Interviewer: The target is a glyoxalase/fosfomycin resistance/dioxygenase domain-containing protein from Austwickia chelonae: MGVLFSPCLSFDGTCREAMEFYRDTFGGSLEFATFGQYGAVHGEGAERVLHSHLITCSGFVLTAVDSLESAGRPARPNGQLSLTGPRGEEMSGYLERLCDGGQIVEPFRSQPWGDEFGTVVDRYGVVWTINVGANDA

The starting design is a 63-residue minibinder: MSALERAFEYERELIRFVVRQVRAGRSEEEIERVLDEHARQATPVQFAYAFPAPRHAARELHQ

This is the structural model for those sequences.
């Protein structure tokens, strides 16, 4: 049996916007449904995302959910995500979009082996470590 | 239909199951036990993708 891996991100009501932002950044197929669509919650909280997934154009999968305020718990903390890829329009586009409205917390700098490496917190609070390889795609 | 798409269909079925169990008054622990039974029989793709959201729903819908 092989190993499968997919991040599951958590938000406090911004999951739809975040996942649409990631779809716009990475491309791909985005699906989601709310607690209200499943009849799980009526009224407040019904618009919160019970599940979502993005299958990106590059083939990786992101999943994400919202917490409900009625549960009385904050969203689980997200870990850091890492993007590594060759120099080119694809990686440049990801970097530009993730930084848009976000905060660079480790400046992008050349490393001794030629790659560029940095860390950004995006507009939804998700931390991305980004490594752009020295060679073209 | 791809294995991934089938796993997401299974995810939706499990979420609907969880919502019904919550409405029926089953505890989070009882629901988790049933989900564990299903997970033991799941394909690798189903196990990876179909179970996180139903478990999330079970937790979020209990107080």
């Amino acid at each position: 049996m092989g190993v499968l891996f997919s991040p599951c991100l958590s938000f406090d009501g911004t999951c739809r916007e975040a996942m649409e932002f990631y779809r716009d950044t990475f491309g791909g197929s985005l699906e989601f449904a709310t607690f209200g669509q499943y009849g799980a919650v009526h009224g407040e909280g019904a618009e919160r995302v019970l599940h979502s997934h993005l299958i990106t154009c590059s083939g990786f999968v992101l999943t994400a959910v919202d917490s409900l305020e009625s549960a009385g718990r904050p969203a689980r903390p997200n870990g850091q995500l890492s993007l590594t890829g060759p120099r080119g329009e694809e990686m440049s586009g990801y970097l530009e979009r993730l930084c848009d409205g976000g905060q660079i917390v480790e400046p992008f700098r050349s490393q001794p082996w030629g790659d560029e490496f940095g860390t950004v917190v995006d507009r939804y609070g998700v931390v991305w470590t980004i490594n752009v390889g020295a060679n073209d795609a | 239909m791809s294995a991934l798409e089938r796993a997401f269909e299974y995810e939706r079925e499990l979420i609907r199951f969880v919502v019904r169990q919550v409405r029926a008054g089953r505890s989070e622990e009882e629901i988790e036990r049933v989900l564990d039974e299903h997970a033991r029989q799941a394909t690798p793709v189903q196990f990876a993708y179909a179970f996180p959201a139903p478990r999330h729903a079970a937790r979020e819908l209990h107080q």

Where do they meet?

Designer: The binder's first and third helices lie across target strands bearing Leu50, His51, His53, Ile55 and Val61. They also reach the target's helical Phe35 and Tyr38 and several loops. Every structure and outcome here is predicted rather than measured.

Interviewer: What does R23K+P52H do?

Designer: It gives a better predicted binder than the start. In the binder's first helix, Lys23 keeps the hydrogen bond that arginine makes to the backbone of target Gly39. In the third helix, His52 rests against target Cys8, where proline has no steady partner, and binder Ala48 gains a backbone hydrogen bond to target Ser6. Replacing a helical proline may help that stretch settle, though neither change is tested alone. Both carry forward.

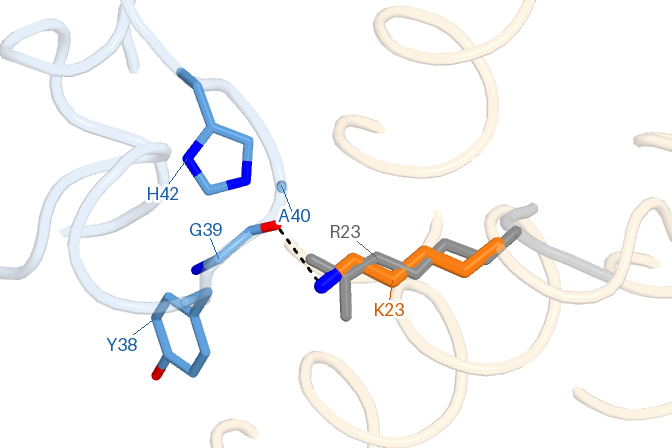
R23K beside target Tyr38, Gly39, Ala40 and His42, with the old side chain gray, the new one orange and target residues blue. Here and below, any dashes link polar atoms that lie close in one sampled model; the text goes by what most predictions agree on, which may be fewer bonds.

Interviewer: And E11P+Y49H on top of that?

Designer: It scores below the best design so far. Binder position 11 loses its contact with target His51, and position 49 lets go of target Ser6 and Val61. Binder Leu4 and Phe8 pick up contacts, but Ile15 and Ala48 shed some. Proline probably strains the first helix, and histidine may be too small to replace tyrosine.

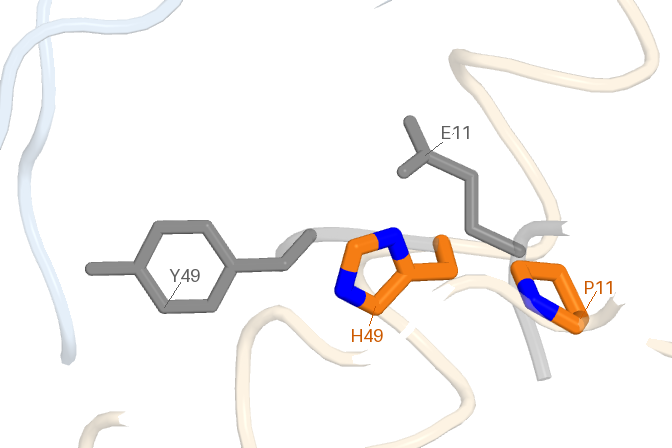
Y49H and E11P, with the old binder laid onto the new pose.

Interviewer: How about F8L+H62Y?

Designer: The predicted effect is strongly negative. The binder's Phe8 spans target His53 and Ile55, whereas leucine reaches only His53. In the binder's tail, His62 just grazes target Arg73, and tyrosine finds no lasting partner. The loss of a broad aromatic ring over the strands seems the likelier cause.

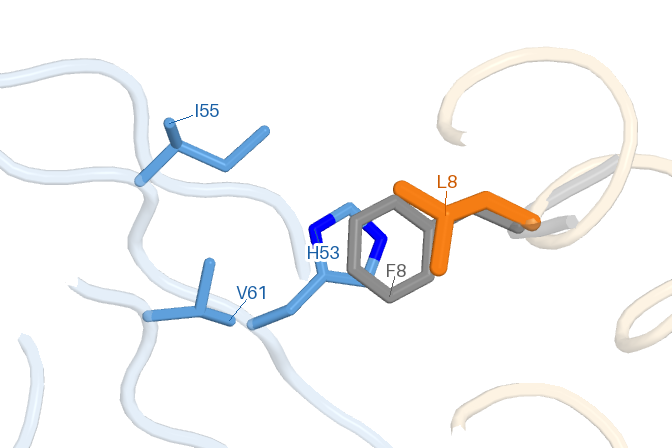
F8L with target His53, Ile55 and Val61.

Interviewer: What happens with V19M+Q63H?

Designer: That variant is a much poorer predicted binder. Met19, in the binder's first helix, keeps target Ala40 and adds Tyr38, while the terminal His63 settles against target Ala71, which glutamine only brushes. However, binder Lys23 loses its hydrogen bond to target Gly39. The longer methionine may displace that end of the helix.

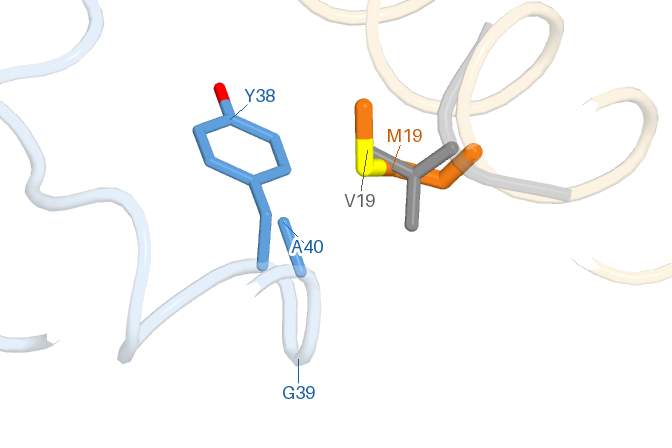
V19M with target Tyr38, Gly39 and Ala40.

Interviewer: And P44V+A53F?

Designer: It scores far below the best design so far, and the binder cannot be placed reliably. Before the changes, both in the third helix, Pro44 touches target Met1 and Ala53 skims target Leu50 and His51. Phenylalanine may not fit so close to the strands, but there are no dependable new contacts to confirm that.

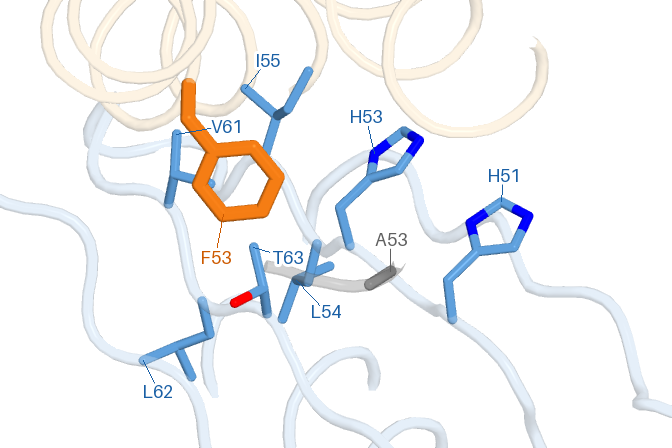
A53F laid onto the earlier design's pose, with target residues including His51, His53, Ile55, Val61 and Thr63.

Interviewer: What comes of F8K+A48D?

Designer: A large negative predicted effect. Binder Lys8 gives up the ring's packing against target His53 and Ile55 and pairs with target Glu31, while binder Arg12 loses its own salt bridge to that residue. Binder Asp48 still touches target Leu4 but loses the backbone bond to Ser6. The variant appears to sacrifice nonpolar packing merely to exchange one salt bridge for another.

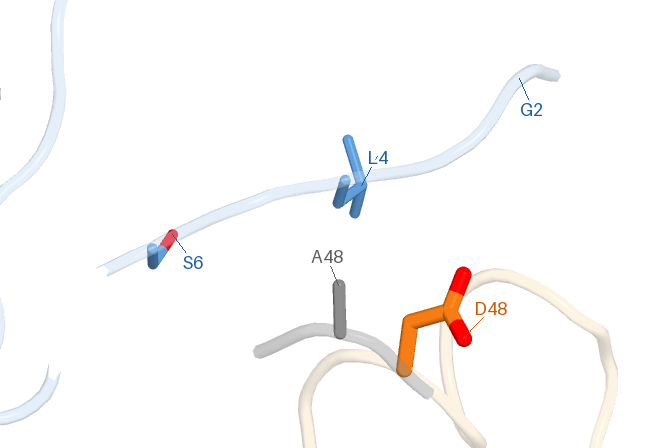
A48D with target Gly2, Leu4 and Ser6.

Interviewer: How does Y10L+V45Q+F47K+A48Q fare?

Designer: It scores above the best design so far. Binder positions 10 and 47 have no steady target contact before or after. In the third helix, Gln45 lies against target Leu4, which valine hardly reaches. Gln48 also touches that leucine, though without the backbone bond to target Ser6, and binder Tyr49 gains target Thr63. Glutamine's length and neutral polar tip may suit this loop, but no single change can take the credit. All four carry forward.

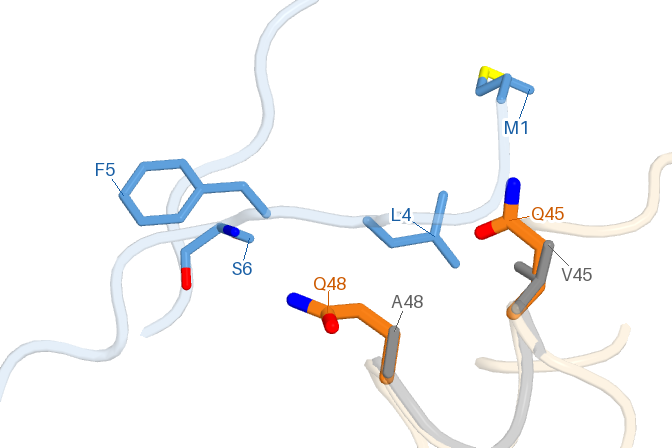
A48Q and V45Q with target Met1, Leu4, Phe5 and Ser6.

Interviewer: From there, what about L4M+R16K+Q48H+A53V?

Designer: It is a poorer predicted binder. Binder Met4 adds target Val61, Lys16 keeps target Tyr38, His48 adds target Phe5 and a hydrogen bond to Ser6, and Val53 presses on target Leu50 and His51. Yet binder Glu11 loses its hydrogen bond to target His51, and Tyr49 leaves target Ser6 and Thr63. The new contacts may come at the expense of more useful ones.

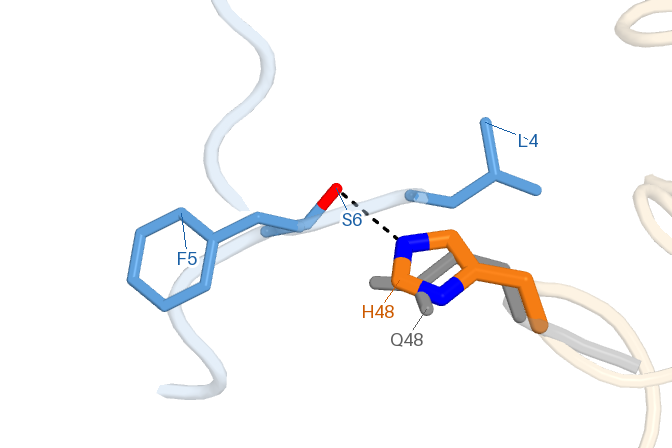
Q48H with target Leu4, Phe5 and Ser6.

Interviewer: And L4Q+E11F+A53P+R59K?

Designer: The predicted effect is sharply negative, with no trustworthy arrangement of the complex. Phenylalanine cannot make the hydrogen bond from binder Glu11 to target His51, and glutamine puts a polar group where binder Leu4 meets target Ile55. Proline could also distort the third helix. Lys59 at least preserves arginine's charge.

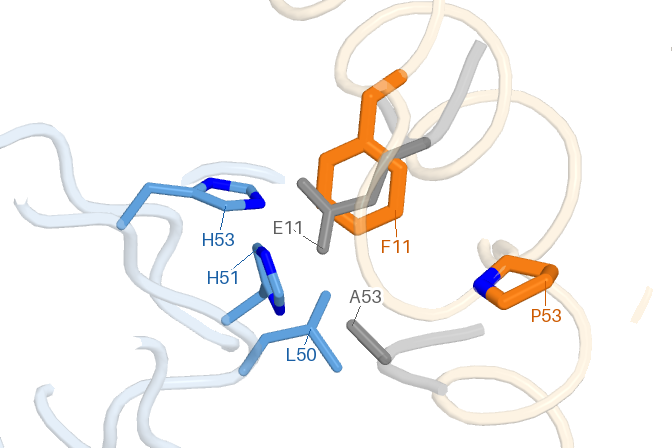
E11F and A53P with target Leu50, His51 and His53.

Interviewer: What does R12E+I15L+Q48K+E60R give?

Designer: A far poorer predicted binder, whose position on the target is uncertain. In the best design so far, binder Arg12 forms a salt bridge with target Glu31, and binder Glu60 with target Arg73. Reversing both charges would turn attraction into repulsion, although the other two changes may contribute.

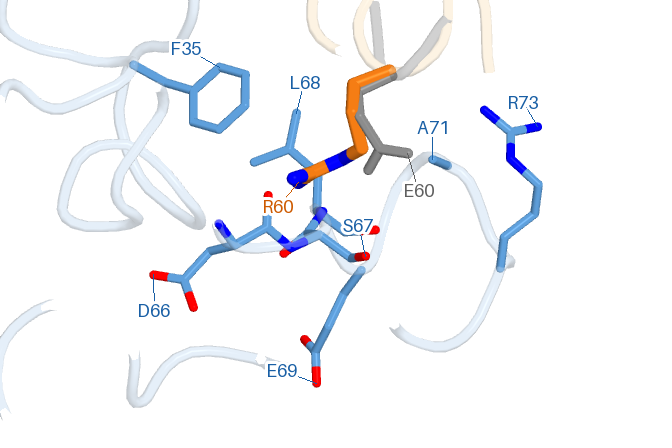
E60R laid onto the earlier design's pose, with target residues including Phe35, Ser67, Leu68 and Arg73.

Interviewer: How about R12V+Q48F+H56Y+L61F?

Designer: It scores far below the best design so far and has no convincing placement. Valine removes the binder's charged partner for target Glu31. The third helix also takes on larger rings where Gln48 meets target Leu4, His56 meets target Val65 and the Asp66 backbone, and Leu61 meets target Ala40. Crowding is plausible there.

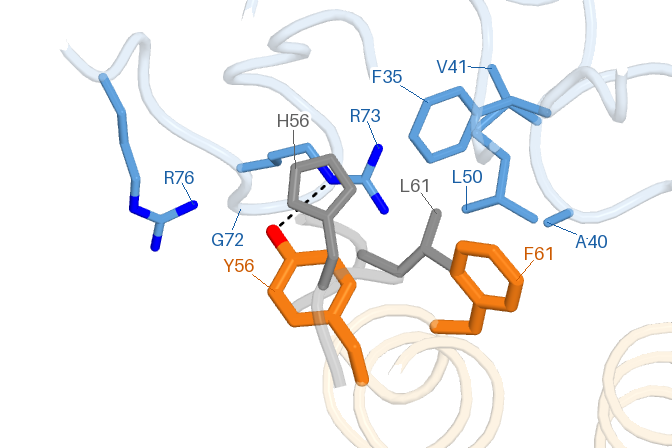
H56Y and L61F with target residues including Phe35, Ala40, Leu50 and Arg73.

Interviewer: And L4V+R16W+Y49V+A57M?

Designer: That is a much poorer predicted binder. Binder Met57 extends beyond target Leu50 to Phe35 and Tyr38, and Trp16 stays against target Tyr38. But the valines at binder positions 4 and 49 make no steady contact, and Glu11 comes away from target His51. Valine is short and less suited to helices, which may outweigh the extra packing elsewhere.

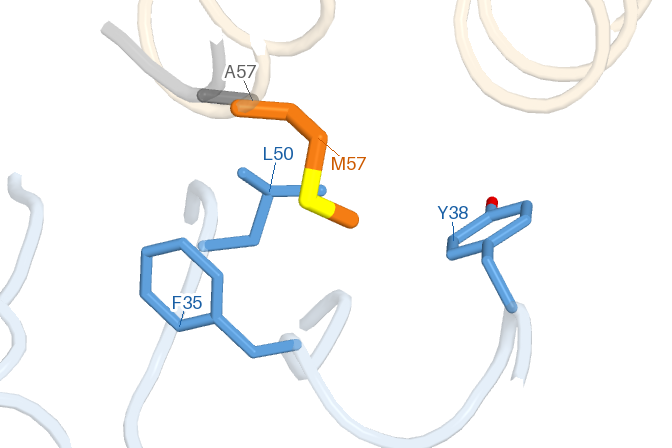
A57M with target Phe35, Tyr38 and Leu50.

Interviewer: What is the effect of L4F+Q45E+Q48E+A50S?

Designer: It is predicted to be strongly negative. Binder Phe4 moves off target Ile55 to target Leu4 and Val61. Neither glutamate keeps glutamine's contact with that leucine, though Glu48 touches target Met1, and binder position 50 stays out of contact. Binder Glu11 also loses target His51, and Tyr49 loses target Ser6. Charged tips may be poor partners for the leucine, or the larger ring may shift the binder.

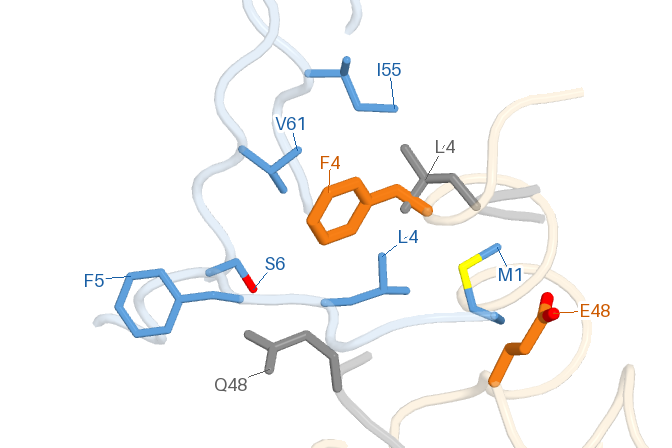
L4F and Q48E with target Met1, Leu4, Phe5, Ser6, Ile55 and Val61.

Interviewer: And L4F+F8L+A50E+H52V?

Designer: This variant scores far below the best design so far, with no reliable model of the complex. It alters both binder residues covering target Ile55 and replaces the histidine against target Cys8. That fits the earlier result involving F8L, but does not isolate it.

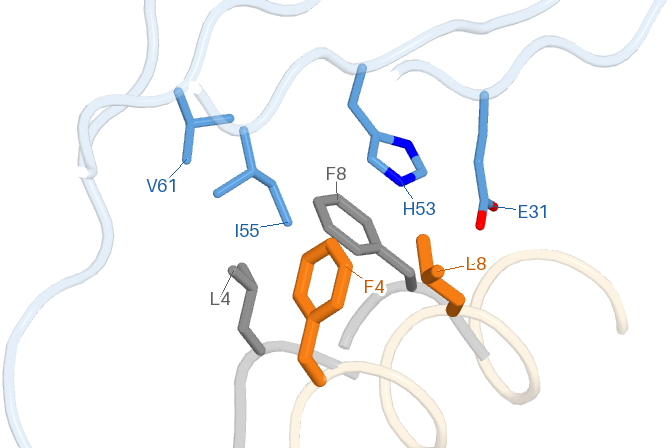
F8L and L4F with target Glu31, His53, Ile55 and Val61.

Interviewer: How does E11V+P44V do?

Designer: It is a far poorer predicted binder. Binder Val11 still touches target His51 but cannot hydrogen-bond to it. Val44 lies against target Met1 and Leu4, where proline only grazes the leucine. The lost hydrogen bond is the likelier cost, although proline may also help start the third helix.

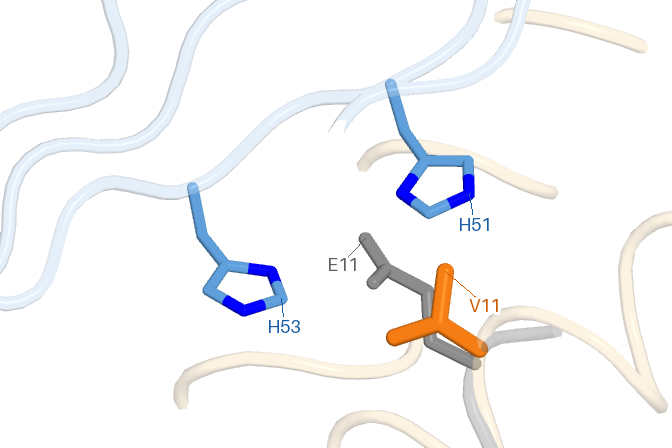
E11V with target His51 and His53.

Interviewer: What about R12E+I15L+Y49H+L61M?

Designer: The predicted effect is large and negative, and the binder's placement is unresolved. Binder Glu12 would face the like charge of target Glu31. The other changes disturb where Ile15 fits among target Tyr38, Leu50 and His51, where Tyr49 covers target Ser6, Val61 and Thr63, and where Leu61 meets target Ala40. Their shares cannot be separated.

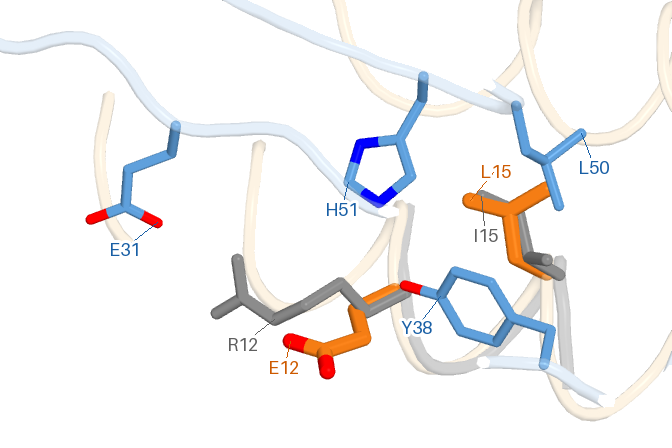
I15L and R12E with target Glu31, Tyr38, Leu50 and His51.

Interviewer: And E32D+H38R?

Designer: It scores about level with the best design so far. Both positions are in the binder's second helix, with no steady target contact before or after, which probably explains the neutral result. Binder Arg59 gains packing against target Arg73 without evident benefit. The changes are not kept.

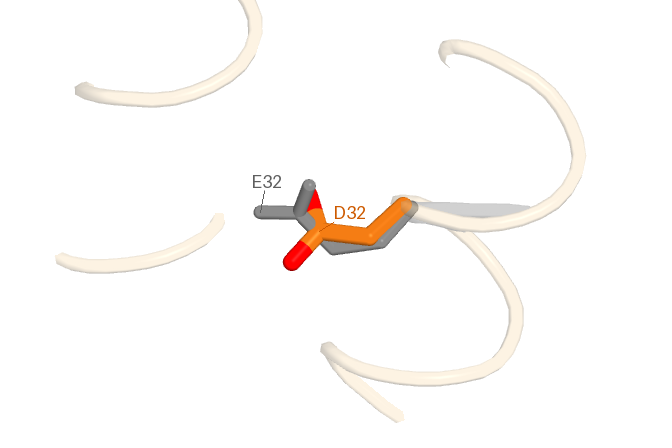
E32D, with no target residue near enough to be drawn.

Interviewer: What happens with F8Y+R12Q+E60D+L61Y?

Designer: It is a much poorer predicted binder, with no dependable bound structure. Binder Gln12 lacks the charge to pair with target Glu31. Asp60 keeps its charge but may be too short to reach both target Arg73 and the Leu68 backbone. The tyrosines add polar bulk near target Ile55 and Ala40, which could also hurt.

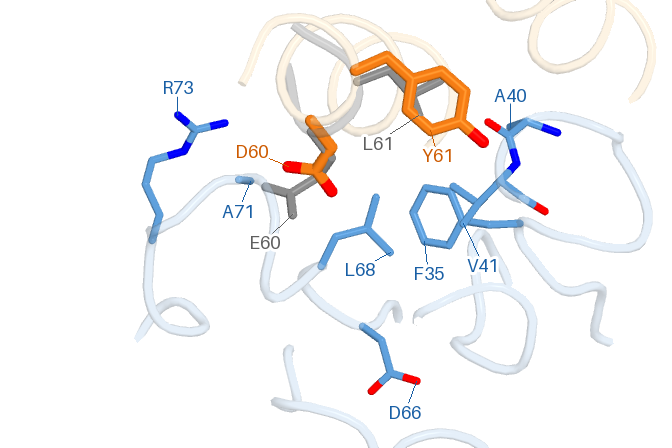
E60D and L61Y laid onto the earlier design's pose, with target residues including Phe35, Ala40, Leu68 and Arg73.

Interviewer: And I15G+K23N+P44V+E60W?

Designer: The predicted effect is heavily negative, and no clear binding position emerges. Glycine removes binder Ile15's packing and may loosen the first helix. Asparagine may fall short of target Gly39, and tryptophan cannot replace binder Glu60's salt bridge to target Arg73.

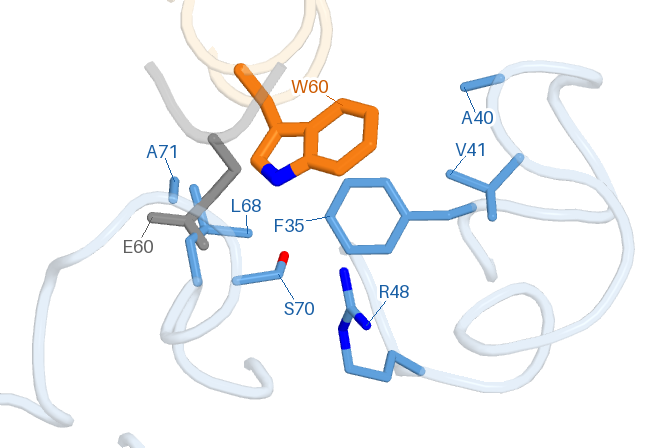
E60W with target residues including Phe35, Ala40, Val41 and Leu68.

Interviewer: Which design comes out best overall?

Designer: The one carrying R23K+P52H and Y10L+V45Q+F47K+A48Q, a far better predicted binder than the start, with a confidently modelled interface. Its sequence is: MSALERAFELERELIRFVVRQVKAGRSEEEIERVLDEHARQATPQQKQYAFHAPRHAARELHQ

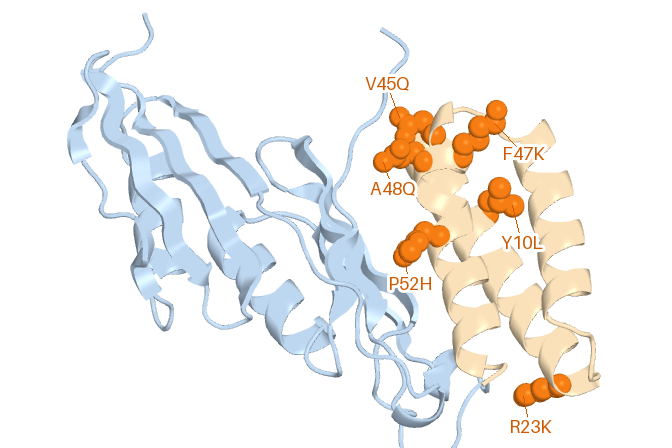
The whole final complex, with the target pale blue, the binder pale orange and side chains that differ from the start as orange spheres.

Interviewer: So what does this target want from a binder?

Designer: The predictions favor nonpolar packing across the strands, supported by well-placed polar partners. Because changes always come in groups, each preference is an inference.

On the binder's first helix, they favor Leu4 against target Ile55, the aromatic Phe8 over target His53 and Ile55, the branched Ile15 among target Tyr38, Leu50 and His51, and a compact Val19 at target Ala40. Binder Glu11 supplies a hydrogen bond to target His51, Arg12 a positive charge for target Glu31, and Lys23 a long donor for the backbone of target Gly39.

On the third helix, they favor neutral glutamines at 45 and 48 beside target Leu4, a large Tyr49 over target Ser6, Val61 and Thr63, His52 at target Cys8, and small residues at 53 and 57. Binder His56 and Glu60 hydrogen-bond to the target backbone at Asp66 and Leu68, Glu60 also pairs with target Arg73, and Leu61 covers target Ala40.

The predictions disfavor reversing the binder's charges at 12 and 60, shrinking its rings at 8 and 49, losing the hydrogen bond at 11, and putting an acid at 48 or proline inside a helix. Extra contacts tend not to pay when established ones are lost along the way.